# Minibinder design against a Hypocreomycetidae methyltransferase type 12 domain-containing protein

The binder covered a surface formed mainly by a helix and the adjoining exposed strand of a methyltransferase type 12 domain-containing protein from Hypocreomycetidae. All structures and binding outcomes described here were computed, not measured.

Target sequence, possibly a single domain: MAHDQADDDYVLGRDISDSIRHGCSLLDAQHLLWKLHNRYMLHPAIPKSDHMKIAEVGTGTGIWLFDLAQDLPDTVHRHGYDISPRQFPPEQLWTSNVKLRLMDSLRDPPEALHGKYDVVHLRMWASNLRTKDVKLVIRSVSKLLKPGGYIQWEEANLLNQDVRSVAGKDFEAQVNKLFVSAGIDYSWVTHLPLSLASCGMTIIEHNERQFSPGLIQIGTDTYLMALREILAGIKRTGSCTDHALLQTCEKGLDELAASRADGLVYNWGPVSLLAQKFCSARI

Starting minibinder, 87 residues: MKKKLLKKLLKLLKKLIKEFEKSGGDEKTKDKIMIVLILLAQVPPYADYISKLDEGSKQVMPMIINGRKYEVEIDAKADIKIIEVKD

Backbone model:
């Protein structure tokens, strides 16, 4: 079989714009949670200059790029790429230094974009990226980067959550069975620093610290919202043939939503990474 | 040099795993295990680089793991030191 494109076995479907994408409100809430957790939008170790170029792949609503504009001079150009334009705000709302464009990050970028960017940002690819495709994305991003440019990547490792209440732990066990049945493997997030290193990146920072107590309720709420969208995606794509397990998980989610006041915690496995592309002049 | 560096990294990894188990899961030891796994993913380029080092020279690589700062030293003999930097 010829494979010159992404396979149709993604949980949320090949066409993310038509499958269950996390809603714009959820994407914006996740952005605020990451900002509060990390206390930065652009990693402080990244050198700033008035003429730097920043890309985000999988940009969604573009919220990270637009919010970042408040911290950087208008001379800094910001480009957002996504396979679908459906979550982009109307073009009249783009600032002059932000452009949003279509691109499939599982493929090599156009040659005109090679070596253009000082920074490429990725965030929250976990439900949309298969383990076998992780290195394809890294290589695509590496071609976008200047020598010595940076990858900044934030993810949730949903197999490594700190879950509290008996009901929460019991439900997590059922959801993990569902993920296995649906062919969803979040373990690539655990191995992400190794994948980056094997693709020629120098790891500058790797951080797996859990959300602080003040962020736990936001983290729990956004997880439950995201899980509902993941379950709907599994149902629509037919990726899980165990229909009874899927129904059990759907009912369990409804029950947990009712028990949020009873000490329910889903503290994601947040992962923040900064990596740097080799510059041959240094090595 | 590739085989030498790989052997020393695997030996260090085994030592760190034993320390992690004896400590009941010490977080700093866990950080060092991650650092060694990262180095194992890059043996060929590091082996090439250290084969070109003068005797007595070393490569120093800063890393931040879970908010703790480390300097990773690899010398011309492929000896590895992982040093937490407090300041």

The binder's second helix laid Met34, Leu37, Ile38 and Ala41 across target Pro193, Leu194, Ala197, Ser198 and Ile203. Further along, its Gln42 hydrogen-bonded to the target backbone and its Tyr49 rested on target Ile283. Binder Ile64, in the first strand, and Asn66, in the following loop, paired backbone to backbone with the target strand at Ile204 and His206. Each mutant was built on the current lead, initially this design, and all replacements were in the binder.

1. Leucine 37 to phenylalanine, alanine 41 to leucine and asparagine 66 to threonine were together predicted to be severely damaging. The original residues had met target Leu194, Ala197, Ser198, His206 and Glu208, whereas the mutant could not be placed reliably. Crowding against the target helix or a disturbed binder loop may have been responsible.

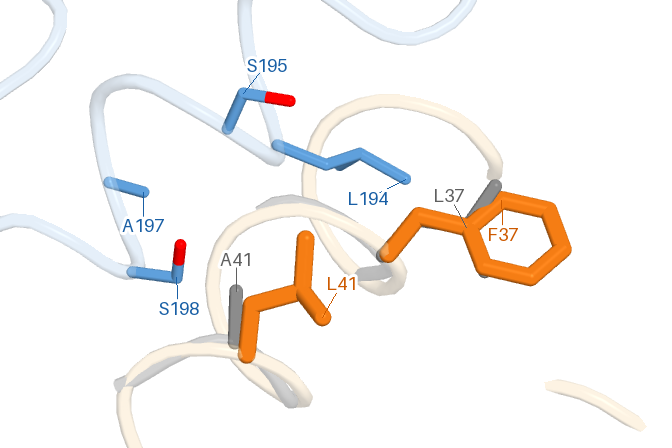
Alanine 41 to leucine and leucine 37 to phenylalanine, overlaid on the earlier pose near target Leu194, Ala197 and Ser198, with old side chains gray, new ones orange and target residues blue. Only one of the repeated predictions is pictured each time, with dashes for its possible hydrogen bonds; the text goes by what most predictions agree on, which may be fewer bonds.

2. With isoleucine 17 to glutamine and methionine 61 to glutamine, predicted affinity rose, and this mutant became the current lead. Position 17, in the first helix, stayed out of the interface, while Gln61 in the strand began to graze target Thr202 and Ile203. A polar amide may suit that rim, but such light contact hardly explained the gain.

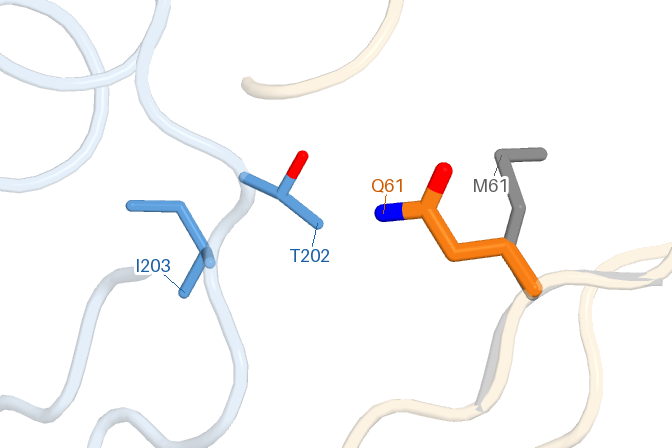
Methionine 61 to glutamine, beside target Thr202 and Ile203.

3. Methionine 34 to leucine with isoleucine 65 to valine was predicted to be tolerated, without benefit, and was not kept. Position 34 exchanged target Pro193 for His206, and Val65 brushed His206 as isoleucine had. Both replacements preserved hydrophobic character, which plausibly limited their effect.

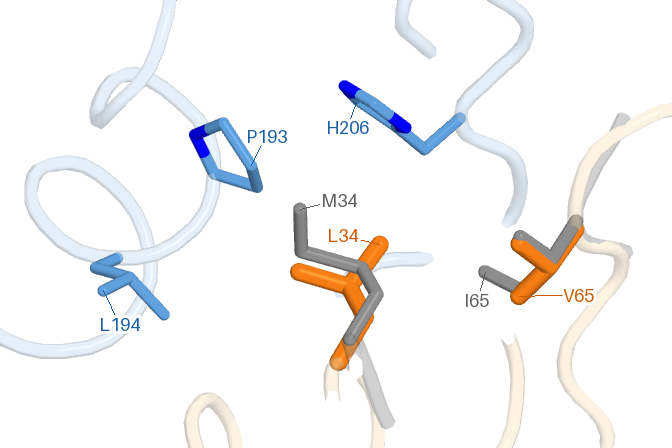
Methionine 34 to leucine and isoleucine 65 to valine, with target Pro193, Leu194 and His206.

4. The calculation strongly disfavored alanine 41 to asparagine, glutamine 42 to tyrosine and glutamine 61 to tryptophan. In the current lead, Ala41 lay against target Ser198, and Gln42 met Ala197 and hydrogen-bonded to the Met201 backbone. No dependable arrangement emerged for the mutant, so a poor fit of the three larger side chains remained a conjecture.

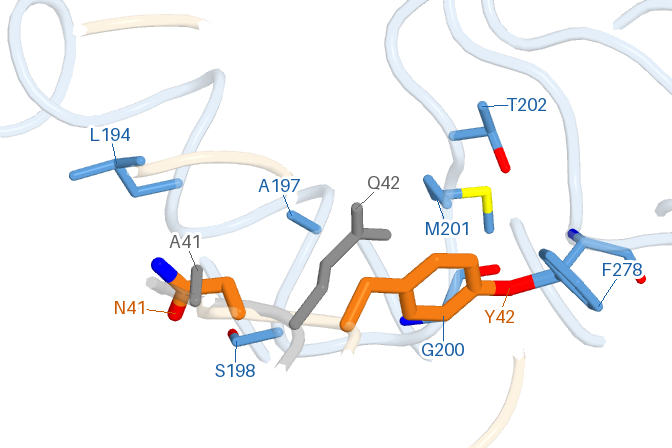
Glutamine 42 to tyrosine and alanine 41 to asparagine, near target Ala197, Ser198 and Met201.

5. Methionine 34 to leucine with glutamine 42 to serine was predicted to be advantageous, and both were carried forward. Leu34 again moved to target His206. Ser42 lost the hydrogen bond to target Met201, but binder Ala41 gained target Leu194, and binder Pro45 and Tyr46 reached target Phe278. The shorter side chain may have let the helix settle closer. Since Leu34 had brought no gain in mutant 3, serine was the likelier contributor, although it was not tested alone.

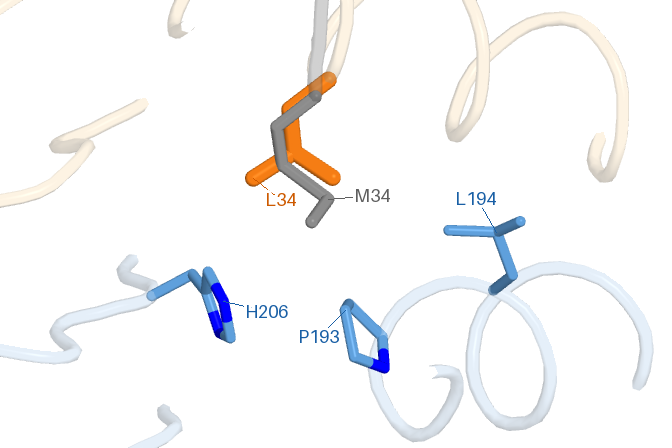
Methionine 34 to leucine, among target Pro193, Leu194 and His206.

6. Lysine 58 to alanine with isoleucine 65 to aspartate was predicted to destabilize the complex greatly. Of these strand residues, Lys58 had made no lasting contact and Ile65 had only skimmed target His206, yet the mutant had no trustworthy binding mode. Aspartate is charged and forms strands poorly, so it may have unsettled the segment that paired with the target.

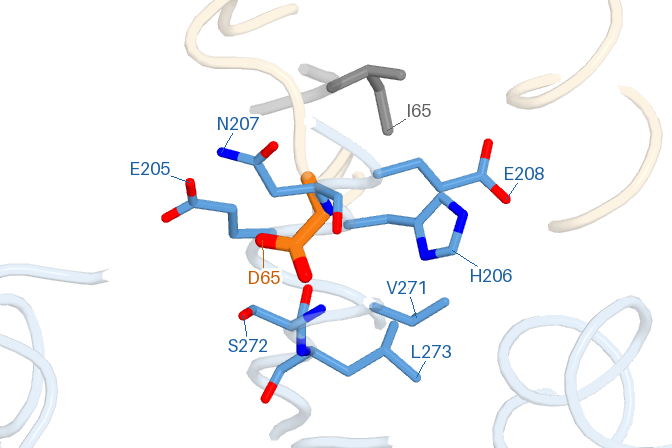
Isoleucine 65 to aspartate, overlaid on the earlier pose near target Glu205, His206 and Glu208.

7. Alanine 41 to tyrosine and tyrosine 46 to glutamine left predicted affinity about level, and the current lead stood. Tyr41 kept target Leu194 and Ser198 but not Ala197, while Gln46 let go of target Phe278. Position 41 could apparently accommodate a ring, so size there was unlikely to explain mutants 1 and 4 by itself.

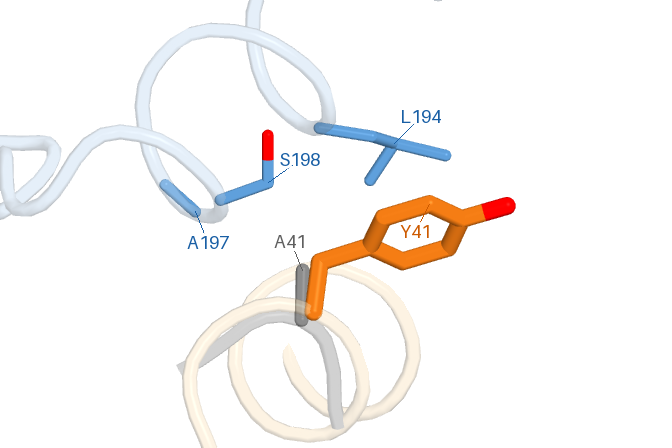
Alanine 41 to tyrosine, with target Leu194, Ala197 and Ser198.

8. After isoleucine 38 to leucine and serine 42 to proline, predicted affinity fell sharply. Leu38 retained target Pro193 and Ile203 and added Leu194, and Pro42 met Ser198, but binder Leu37 and Ala41 both lost Leu194. Proline lacks the backbone hydrogen that a helix normally uses and may have distorted this one, though a cost from Leu38 could not be excluded.

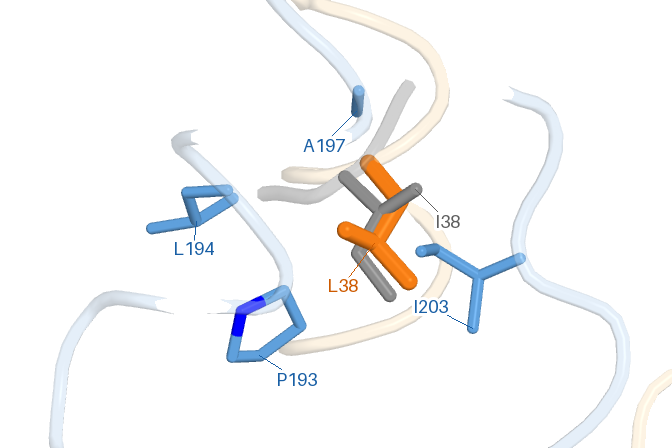
Isoleucine 38 to leucine, among target Pro193, Leu194, Ala197 and Ile203.

9. Serine 42 to glycine with tyrosine 46 to glutamate was neutral in the calculation and was not adopted. Gly42 remained in faint contact with target Ala197, and Glu46 gave up target Phe278. As in mutant 7, the ring at position 46 appeared dispensable.

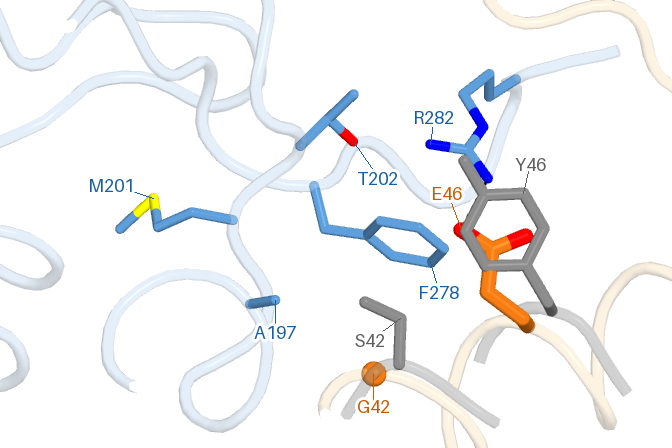
Tyrosine 46 to glutamate and serine 42 to glycine, near target Ala197, Met201 and Phe278.

10. Leucine 37 to glutamate, alanine 41 to serine and tyrosine 49 to glutamine were predicted to stabilize the complex, and all entered the current lead. Glu37 still lay on target Leu194, presumably through its methylene groups, and Ser41 kept Leu194, Ala197 and Ser198. Position 49 shifted from target Ser280 to Phe278, and binder Ser42 gained a hydrogen bond to the Ala197 backbone. Polar side chains may have suited these sites by preserving packing while facing water, but their contributions could not be separated.

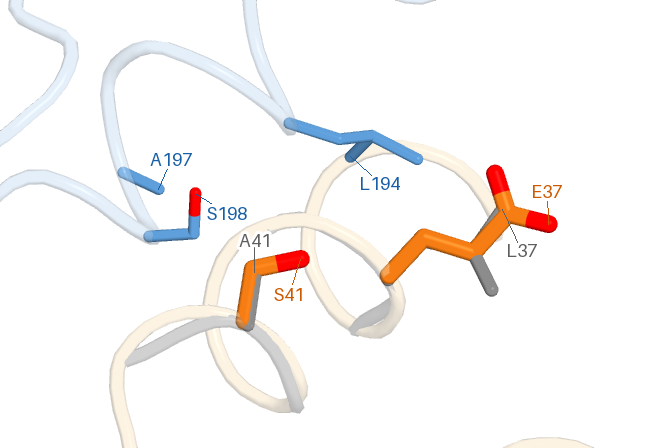
Alanine 41 to serine and leucine 37 to glutamate, beside target Leu194, Ala197 and Ser198.

11. Tyrosine 46 to phenylalanine with glutamine 61 to alanine was disfavored by the calculation. The two positions lost target Phe278 and Thr202, respectively, while binder Ile38 left Leu194 and binder Pro45 left Phe278. Because more drastic replacements of Tyr46 had been tolerated, removing the glutamine's reach to Thr202 seemed the more probable cause.

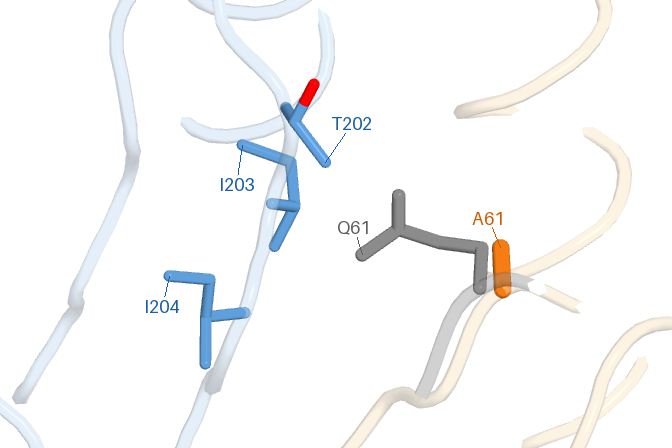
Glutamine 61 to alanine, with target Thr202, Ile203 and Ile204.

12. Isoleucine 64 to arginine and isoleucine 65 to tyrosine brought a large fall in predicted affinity. Arg64 preserved the backbone pairing and the contact with target Glu205, and Tyr65 sat more fully on His206. Binder Tyr46 gained a hydrogen bond to target Thr202, while binder Glu37 lost Leu194. These contacts did not account for so large a fall; losing two strand-favoring, beta-branched residues may have mattered more.

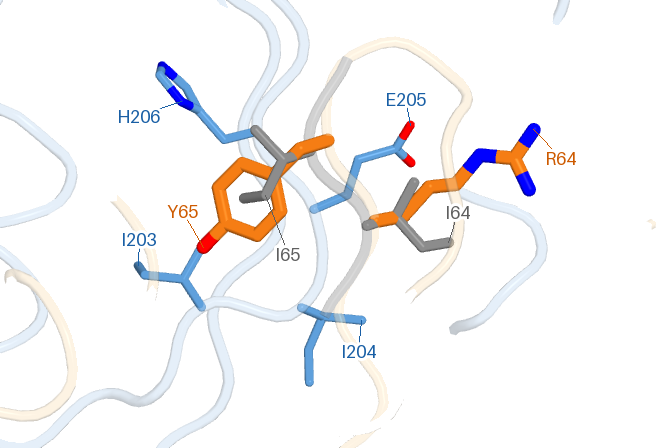
Isoleucine 64 to arginine and isoleucine 65 to tyrosine, along target Ile204, Glu205 and His206.

13. Leucine 34 to aspartate, proline 45 to glutamate and lysine 52 to glutamate were predicted to be damaging. Asp34 lost target His206, Glu45 kept Phe278, and position 52 stayed clear of the target. Binder Glu37 and Ile38 both came off Leu194, although binder Ser42 and Tyr46 gained contacts. The second helix may have missed its hydrophobic residue at 34 or suffered from the added negative charge.

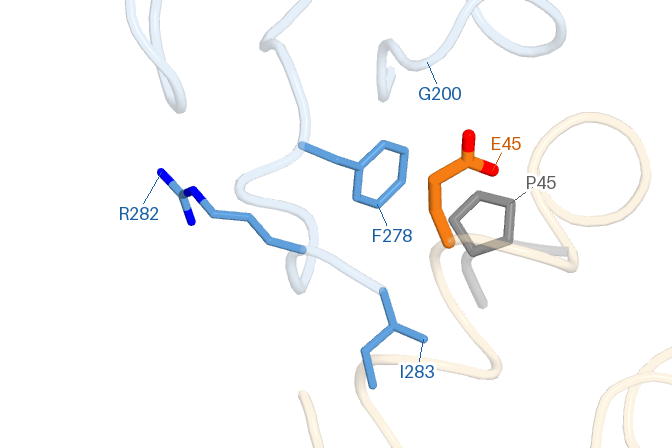
Proline 45 to glutamate, near target Phe278, Arg282 and Ile283.

14. The combination of proline 45 to methionine and isoleucine 50 to valine was predicted to be tolerated but did not displace the current lead. Met45 left target Phe278 for glancing contact with Gly200, Met201 and Thr202, and position 50 remained outside the interface. Binder Tyr46 also lost Phe278, again suggesting that this patch was secondary.

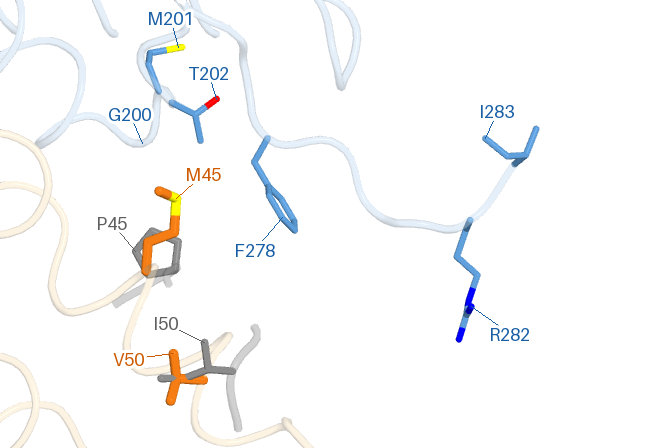
Proline 45 to methionine and isoleucine 50 to valine, with target Gly200, Met201, Thr202 and Phe278.

15. Aspartate 54 to serine, serine 57 to glutamate and methionine 63 to isoleucine scarcely moved predicted affinity, and none was retained. Loop positions 54 and 57 had no persistent target partner before or after. In the strand, Ile63 settled on target Ile203, which methionine had only grazed, without evident reward.

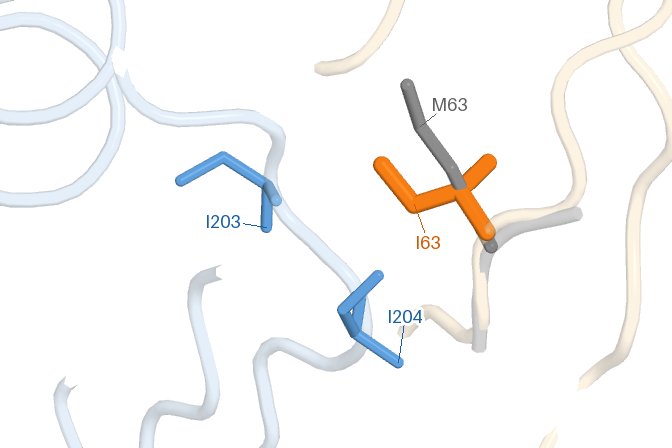
Methionine 63 to isoleucine, beside target Ile203 and Ile204.

16. Leucine 34 to lysine, isoleucine 64 to leucine and isoleucine 65 to leucine were heavily disfavored by the calculation. Lys34 added a hydrogen bond to target His206 and a salt bridge to Glu208, Leu64 maintained the backbone pairing, and Leu65 leaned on His206. Binder Glu37, however, lost Leu194. As in mutant 12, the strand may have needed its beta-branching, and stripping water from lysine could have offset the new bonds.

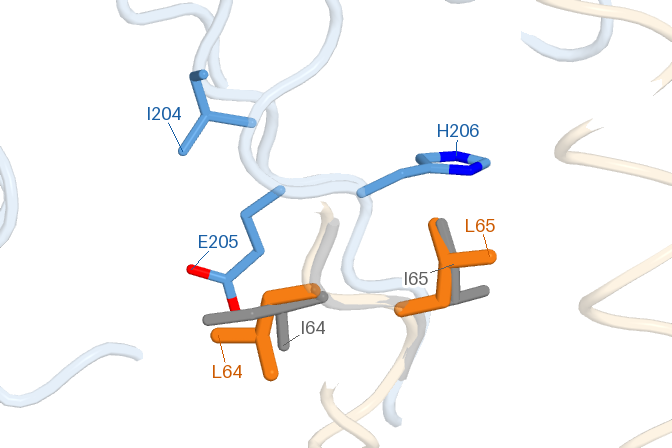
Isoleucine 64 to leucine and isoleucine 65 to leucine, along target Ile204, Glu205 and His206.

17. Serine 42 to valine, proline 62 to methionine and isoleucine 64 to arginine lowered predicted affinity. Val42 touched target Ala197 but had no hydroxyl for the hydrogen bond. Binder Ser41 lost Ala197 and Ser198, and binder Ile38 lost Leu194. In the strand, Met62 stayed marginal and Arg64 kept the pairing. A loosened helix was one plausible cause, and the loss of Ile64 another.

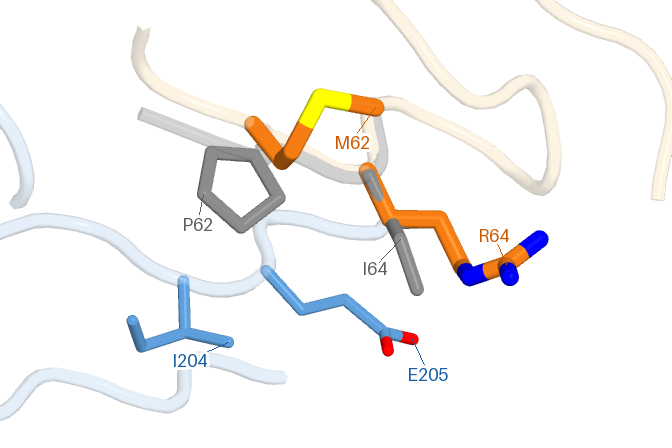
Isoleucine 64 to arginine and proline 62 to methionine, near target Ile204 and Glu205.

Mutant 10 was the best design overall, strongly favored over the start and with a confidently predicted interface. It carried Gln17 and Gln61 from mutant 2, Leu34 and Ser42 from mutant 5, and its own Glu37, Ser41 and Gln49.

Final sequence: MKKKLLKKLLKLLKKLQKEFEKSGGDEKTKDKILIVEILLSSVPPYADQISKLDEGSKQVQPMIINGRKYEVEIDAKADIKIIEVKD

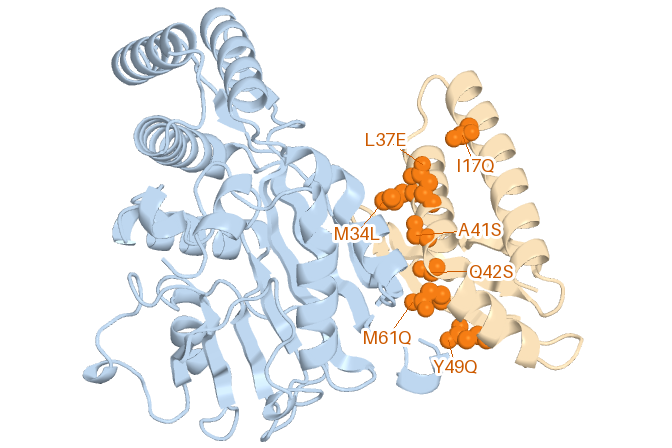
The whole final complex, with the target pale blue, the binder pale orange and side chains that differ from the start as orange spheres.

The predictions favored a binder that engaged the target's helix and strand together. On the binder helix, this meant a hydrophobic residue at 34, isoleucine at 38 against target Pro193, Leu194 and Ile203, and a small residue at 42, where serine could hydrogen-bond to the Ala197 backbone. Positions 37 and 41 could be polar while still covering target Leu194. Positions 45 and 46, near target Phe278, were more permissive, and glutamine served at 49.

Along the binder strand, the predictions favored glutamine at 61 beside target Thr202, isoleucine at 64 and isoleucine or valine at 65, with the backbones of Ile64 and Asn66 pairing to the target at Ile204 and His206. They argued against replacing Ile64, losing beta-branching at 65, placing a charge at 34, or putting proline, valine or tyrosine at 42, although each caution rested on mutants with several replacements. Added contacts did not rescue the mutants in which binder Glu37 slipped off target Leu194.